Student: An exposed phenylalanine marks one end of a mostly helical site on our target, a Sesamum reverse transcriptase zinc-binding domain-containing protein.

The target sequence is: MFHPPGPKAGWSSLLLGAFKIPHHRFILWLAILGKLATLDKPWLHHLGTSCVLCSAATLESHDHLFFLCPFASSCLCEVQRLVRFHWPYRNWVTSVHWAARRWRGKHVVNASFRALLASLVYHVWQERNARAL

The starting 73-residue minibinder is: MKEAEELRELAERLEKIHEKFEKRWEERRKERASSGGGPSERDEAMHKVLRKALKDAAEVLKEMEAKLKKEEE

How are its variants judged?

Tutor: Every structure and binding outcome here is computed, not measured. Each variant is built from and compared with the baseline, the best design so far.

Student: In binder helix 1, Leu10 touches target Val108 and Val109. In helix 2, Met46 touches target Phe71, Ser74 and Cys75, while Asp56 salt-bridges to target Lys20 and hydrogen-bonds to His24 and His123. Are L10I, M46A and D56T together predicted to strengthen or weaken binding?

Tutor: To weaken it greatly. Ile10 keeps its partners, but Ala46 reaches only Phe71, and Thr56 loses the salt bridge and the His24 hydrogen bond. Either position could be responsible.

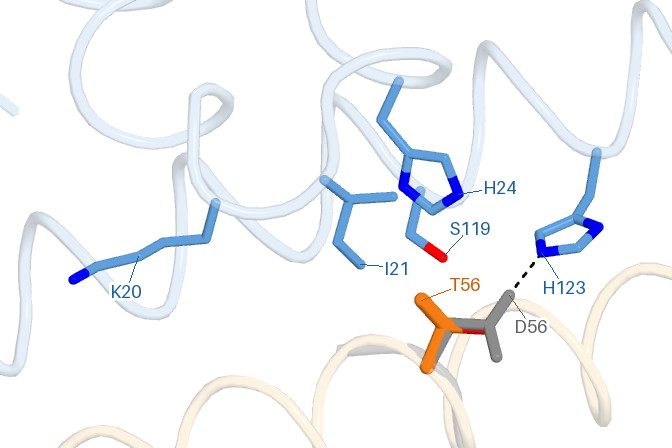
D56T near target Lys20, His24 and His123, with the old side chain gray, the new one orange and target residues blue. The close-ups each come from a single predicted structure, whose polar contacts are dashed; the discussion ignores those that don't recur across predictions.

Student: Binder Glu6, in helix 1, rests against target Val108. Does the E6F variant bind less well than the baseline?

Tutor: Yes, less well, as modelled. The ring also reaches target Val109, but binder Leu10 loses Val108, so the added bulk may displace existing packing.

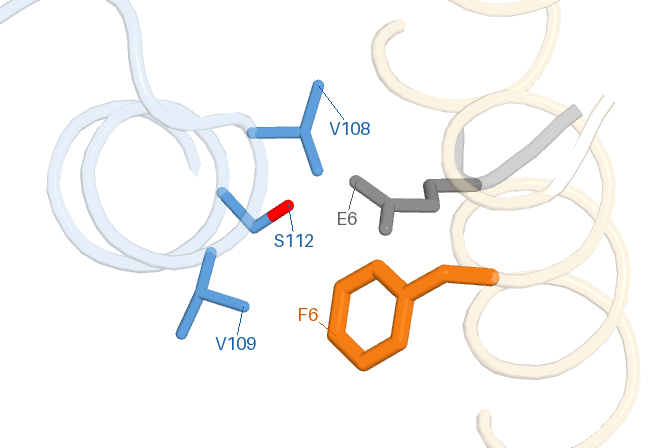
E6F beside target Val108 and Val109.

Student: Binder Val49, in helix 2, sits among target Phe71, Cys75, His123 and Glu127. Does V49F make the binder less effective?

Tutor: Yes, far less effective in the prediction. The binder can no longer be placed reliably, perhaps because the ring is too large for this enclosed spot.

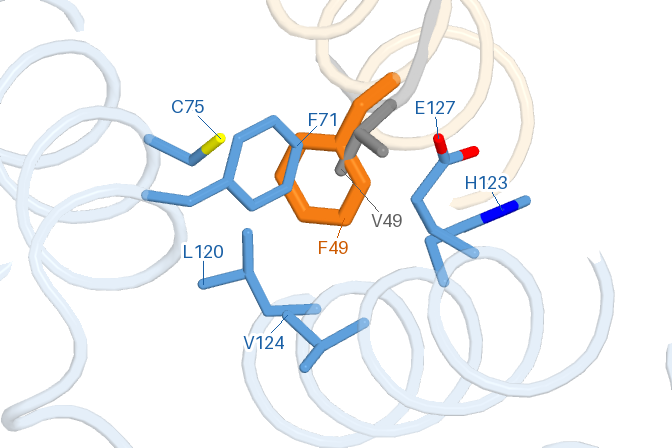
V49F among target Phe71, Cys75, His123 and Glu127.

Student: What affinity change is expected for D56A, given the aspartate's bonds to target Lys20, His24 and His123?

Tutor: A predicted decrease. Alanine only grazes the target and makes none of those bonds, which suggests the carboxylate matters.

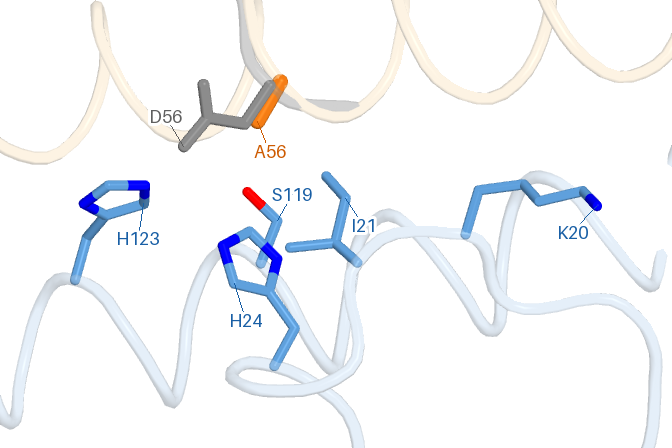
D56A near target Lys20, His24 and His123.

Student: Binder Ala45, in helix 2, lies against target Phe71. What happens with A45E?

Tutor: Binding is predicted to deteriorate sharply. Glu45 keeps Phe71 and forms a salt bridge with target Arg131, but approaches the target's negative Glu127. Binder Arg42 also nears Arg131 and loses its hydrogen bonds to target Pro70 and Ser74. Repulsion plausibly outweighs the new bridge.

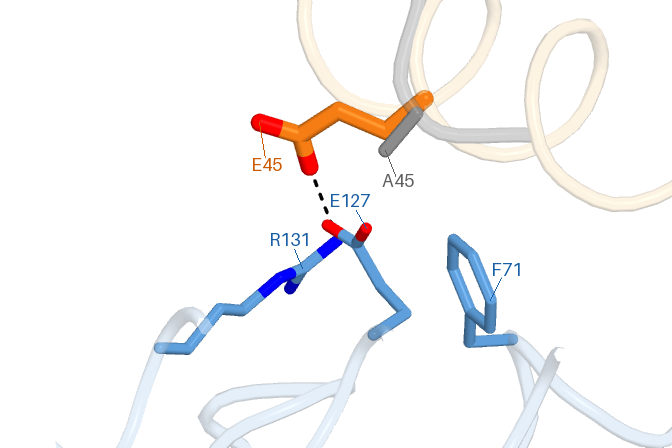
A45E beside target Phe71, Glu127 and Arg131.

Student: Binder Ile17 touches target Leu82, binder Lys48 pairs with target Glu127, and binder Asp56 has its polar network. How do I17D, K48R and D56T together compare with the baseline?

Tutor: They are expected to underperform it badly. Arg48 preserves its salt bridge, but Thr56 loses the aspartate's polar bonds, and Asp17 puts a charge against hydrophobic Leu82. Both could be costly.

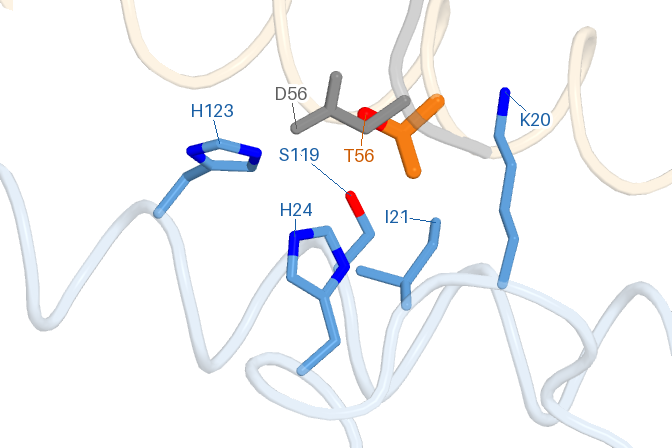
D56T near target Ile21, His24 and Ser119.

Student: Binder Ile17 meets target Leu82, binder Ala57 meets target Leu116, and binder Val60 meets target Ile21 and Ala115. Does combining I17Y, A57V and V60I strengthen or weaken binding?

Tutor: It is predicted to weaken it. The larger side chains find no new partners, Ile60 loses Ile21, and binder Glu6 and Leu10 leave target Val108. Extra bulk may shift the helices, though no single substitution can be blamed.

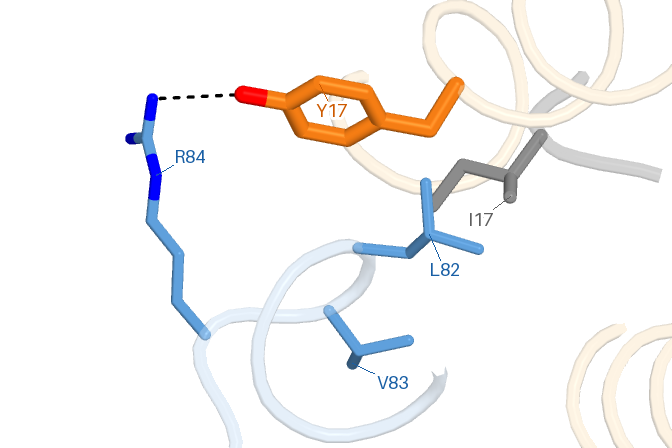
I17Y beside target Leu82 and Val83.

Student: Back at binder Val49, between target Phe71, Cys75, His123 and Glu127, does the V49I variant bind less well?

Tutor: No, about as well, by prediction. Ile49 adds target Val124, while hydrogen bonds elsewhere rearrange. The spot seems to tolerate an extra methyl group without benefit, so the baseline keeps valine.

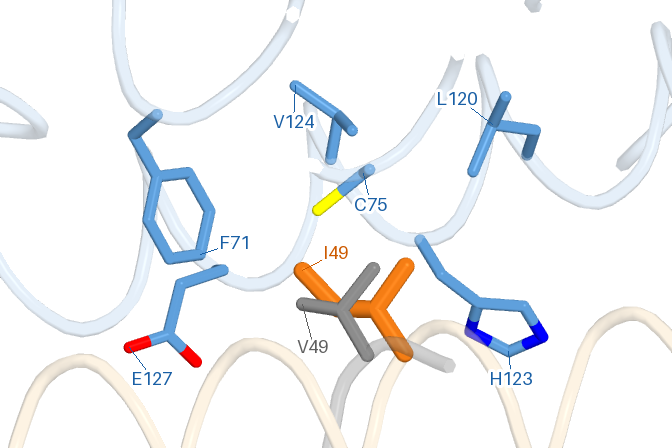
V49I among target Phe71, His123 and Val124.

Student: Binder Leu50 contacts target Cys75 and Glu78, binder Leu54 skims target Leu82 and Leu116, and binder Asp56 pairs with target Lys20. Do L50S, L54F and D56R together make the binder less effective?

Tutor: Yes, predicted binding is far poorer. No trustworthy arrangement emerges, so contacts cannot explain it. Lost hydrophobic packing, crowding and a positive charge near Lys20 are all candidates.

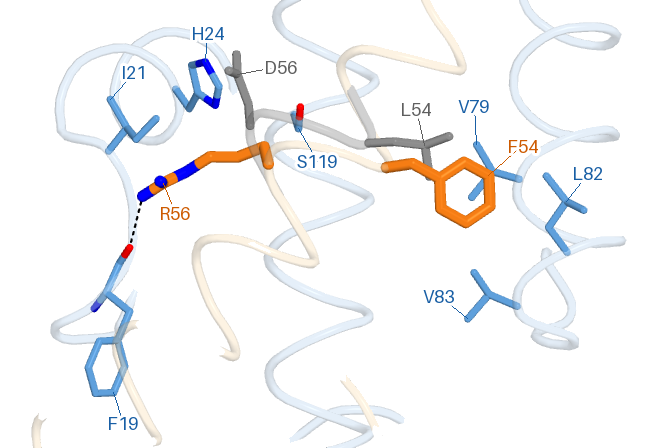
D56R and L54F with target Ile21, His24, Leu82 and Ser119.

Student: Binder Glu6 touches target Val108, binder Leu14 brushes target Val83 and Leu116, and binder Lys52 lies on target His123. What affinity change is expected from E6V, L14E and K52W together?

Tutor: A computed decrease. Trp52 keeps His123, but Val6 only grazes target Val109, and Glu14 has no lasting contact. A charge facing hydrophobic residues may loosen helix 1, among other possible causes.

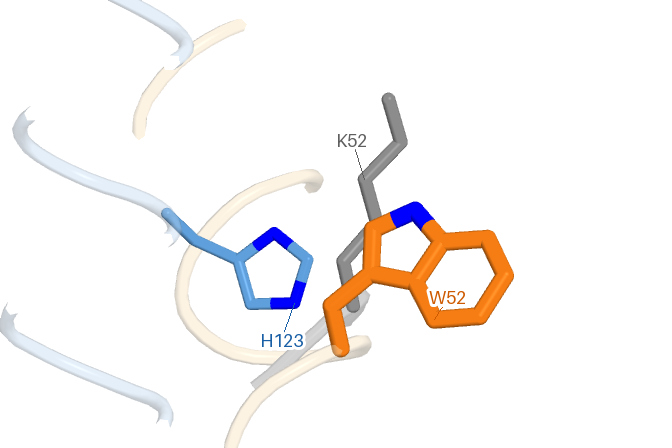
K52W beside target His123.

Student: Along helix 2, binder Asp56 bonds to target Lys20, His24 and His123, while binder Val60 and Glu63 both touch target Ile21. What happens with D56S, V60R and E63L?

Tutor: Modelled binding deteriorates. Arg60 hydrogen-bonds to target His24 and Ser119, but Ser56 hardly reaches the target and Leu63 loses its hold. The new bonds apparently cannot compensate.

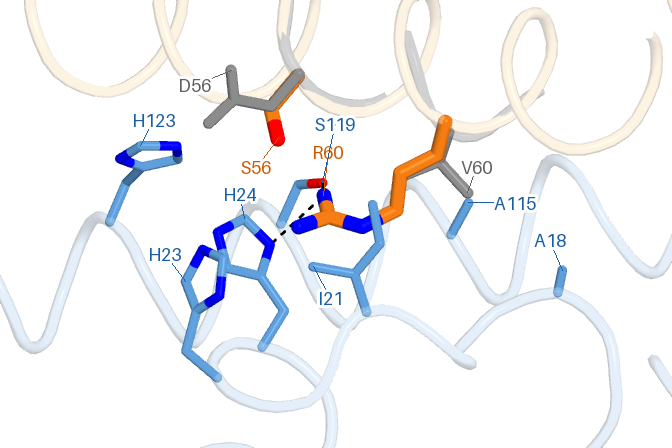
V60R and D56S near target Ile21, His24 and Ser119.

Student: Binder Lys52, in helix 2, leans on target His123. How does K52I compare with the baseline?

Tutor: It is predicted to underperform. Ile52 still touches His123, and binder Glu59 gains a salt bridge to target Lys20, while binder Arg42 loses its bond to target Ser74. These mixed changes offer no clear explanation.

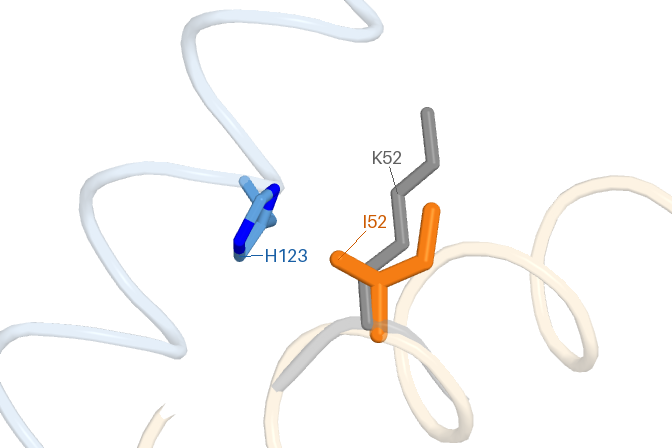
K52I beside target His123.

Student: Binder Leu61, late in helix 2, contacts target Ser112. Is L61V predicted to strengthen or weaken binding?

Tutor: To weaken it. Val61 keeps Ser112, but helix 1 gains contacts with target Glu78 while its Glu6 leaves target Val108. The shorter side chain, which suits helices less well, may alter how the binder sits.

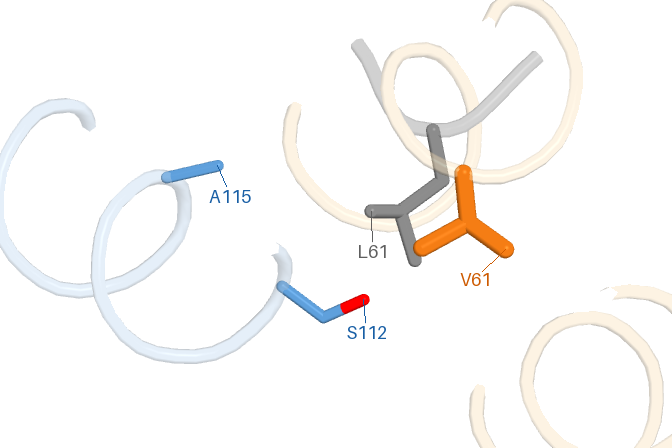
L61V near target Ser112 and Ala115.

Student: Binder Phe21, in helix 1, has no stable target contact. In helix 2, Leu50 touches target Cys75 and Glu78, and Val60 touches target Ile21 and Ala115. Does the variant with F21A, L50V and V60I bind less well?

Tutor: No, it is predicted to bind better, and becomes the baseline. Ala21 meets target Leu82, Val50 adds target Val79, and Ile60 keeps its partners. Binder Met46 and Ala57 also gain target Glu78 and Ala115, respectively. Smaller side chains at 21 and 50 may let the helices settle closer, but the credit belongs to the set.

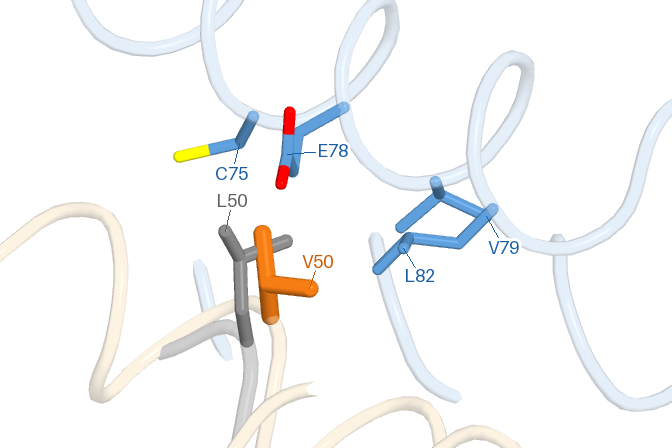
L50V among target Cys75, Glu78 and Val79.

Student: Binder Leu7, in helix 1, rests on target Val108. Does L7Y make the binder less effective?

Tutor: No, more effective by prediction, so Tyr7 joins the baseline. It keeps Val108 and reaches target Ala111, probably covering more of this hydrophobic patch.

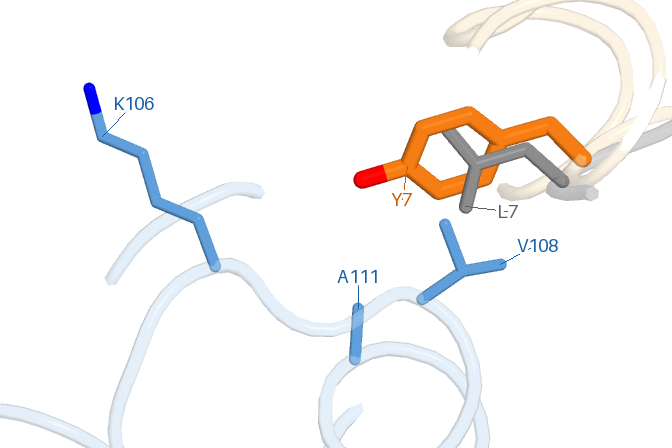
L7Y near target Lys106, Val108 and Ala111.

Student: In helix 2, binder Ala45 touches target Phe71, binder Glu59 has no regular partner, and binder Met64 now grazes target Gly17. What affinity change is expected from A45I, E59Q and M64Y together?

Tutor: A predicted decrease. Ile45 adds target Glu127 and Arg131, Gln59 meets target Ile21, and Tyr64 lies on target Gly17 and Ala111. However, binder Trp25 loses its hydrogen bond to target Glu78. That loss, or a hydrophobic group against charged residues, may outweigh the added contact.

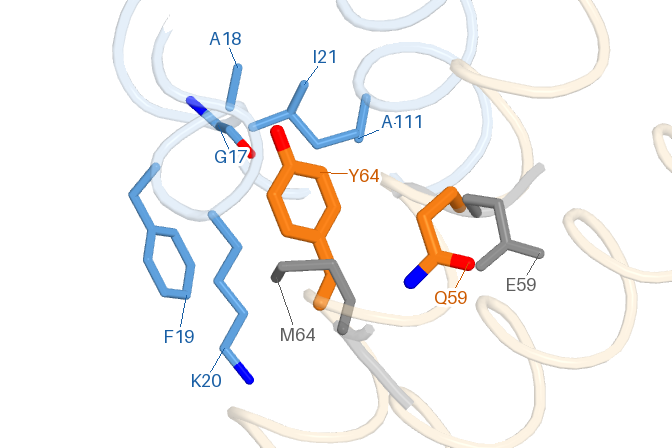
M64Y and E59Q near target Gly17, Ile21 and Ala111.

Student: Binder Glu63 now lies against target Phe19 and Lys20, hydrogen-bonding to the latter's backbone. What happens with E63L alone?

Tutor: Binding is expected to deteriorate. Leucine still touches Lys20 but loses Phe19 and the hydrogen bond, which likely helps anchor this end of helix 2.

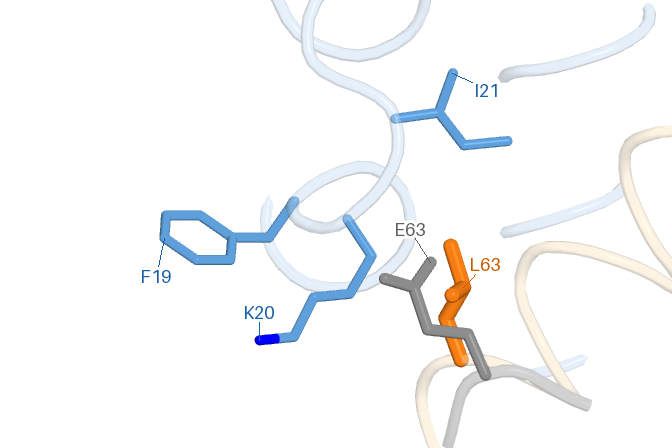
E63L beside target Phe19, Lys20 and Ile21.

Student: Binder Glu6 contacts target Val108, binder Arg42 now brushes target Phe71, and binder Leu54 skims target Leu82, Val83 and Leu116. How do E6L, R42Y and L54N together compare with the baseline?

Tutor: They are predicted to underperform it by a wide margin. Leu6 keeps Val108, and Tyr42 rests on Phe71 and bonds to its backbone, but binder Trp25 loses its bond to target Glu78. Polar Asn54 in hydrophobic surroundings is a plausible cause, though it is not tested alone.

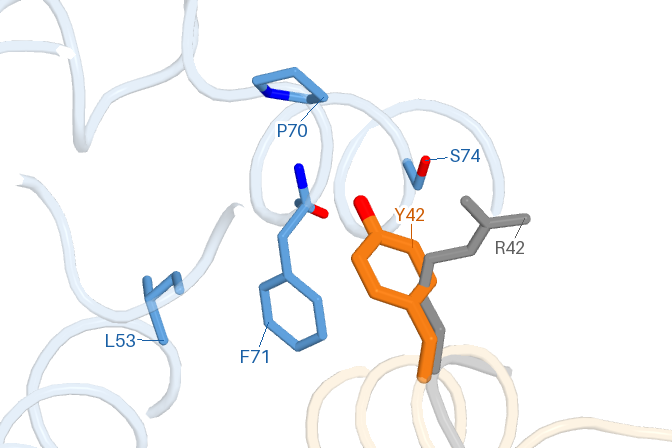
R42Y near target Pro70, Phe71 and Ser74.

Student: Which design comes out best overall?

Tutor: The one carrying L7Y, F21A, L50V and V60I, predicted to bind far better than the start, with a confidently modelled interface.

Its sequence is: MKEAEEYRELAERLEKIHEKAEKRWEERRKERASSGGGPSERDEAMHKVVRKALKDAAEILKEMEAKLKKEEE

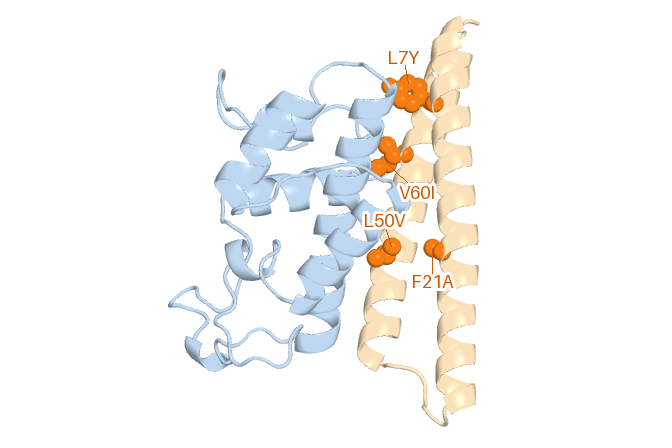
The final complex, with the target pale blue, the binder pale orange and the substituted side chains as orange spheres.

Student: What does this target want from a binder?

Tutor: The predictions favor compact hydrophobic side chains along binder helix 2. Ala45, Val49 and Val50, with the longer Met46, cover the target from Phe71 to Val79, while binder Ala53, Ala57, Ile60 and Leu61 follow the target helix from Ser112 to Leu120. On helix 1, they favor tyrosine at 7 against target Val108 and Ala111, and nonpolar Ile17 and Ala21 against target Leu82.

They also favor polar anchors: binder Asp56 for target His24 and His123, and binder Glu63 for the backbone of target Lys20. Binder Lys48 and Trp25 pair with target Glu127 and Glu78, respectively, although neither is tested in isolation.

They argue against phenylalanine at binder positions 6 or 49, a negative charge at 45, isoleucine at 52, valine at 61, and losing the carboxylate at 56 or 63. Polar residues at 14, 17 and 54 also look unfavorable, though that evidence comes only from combined substitutions.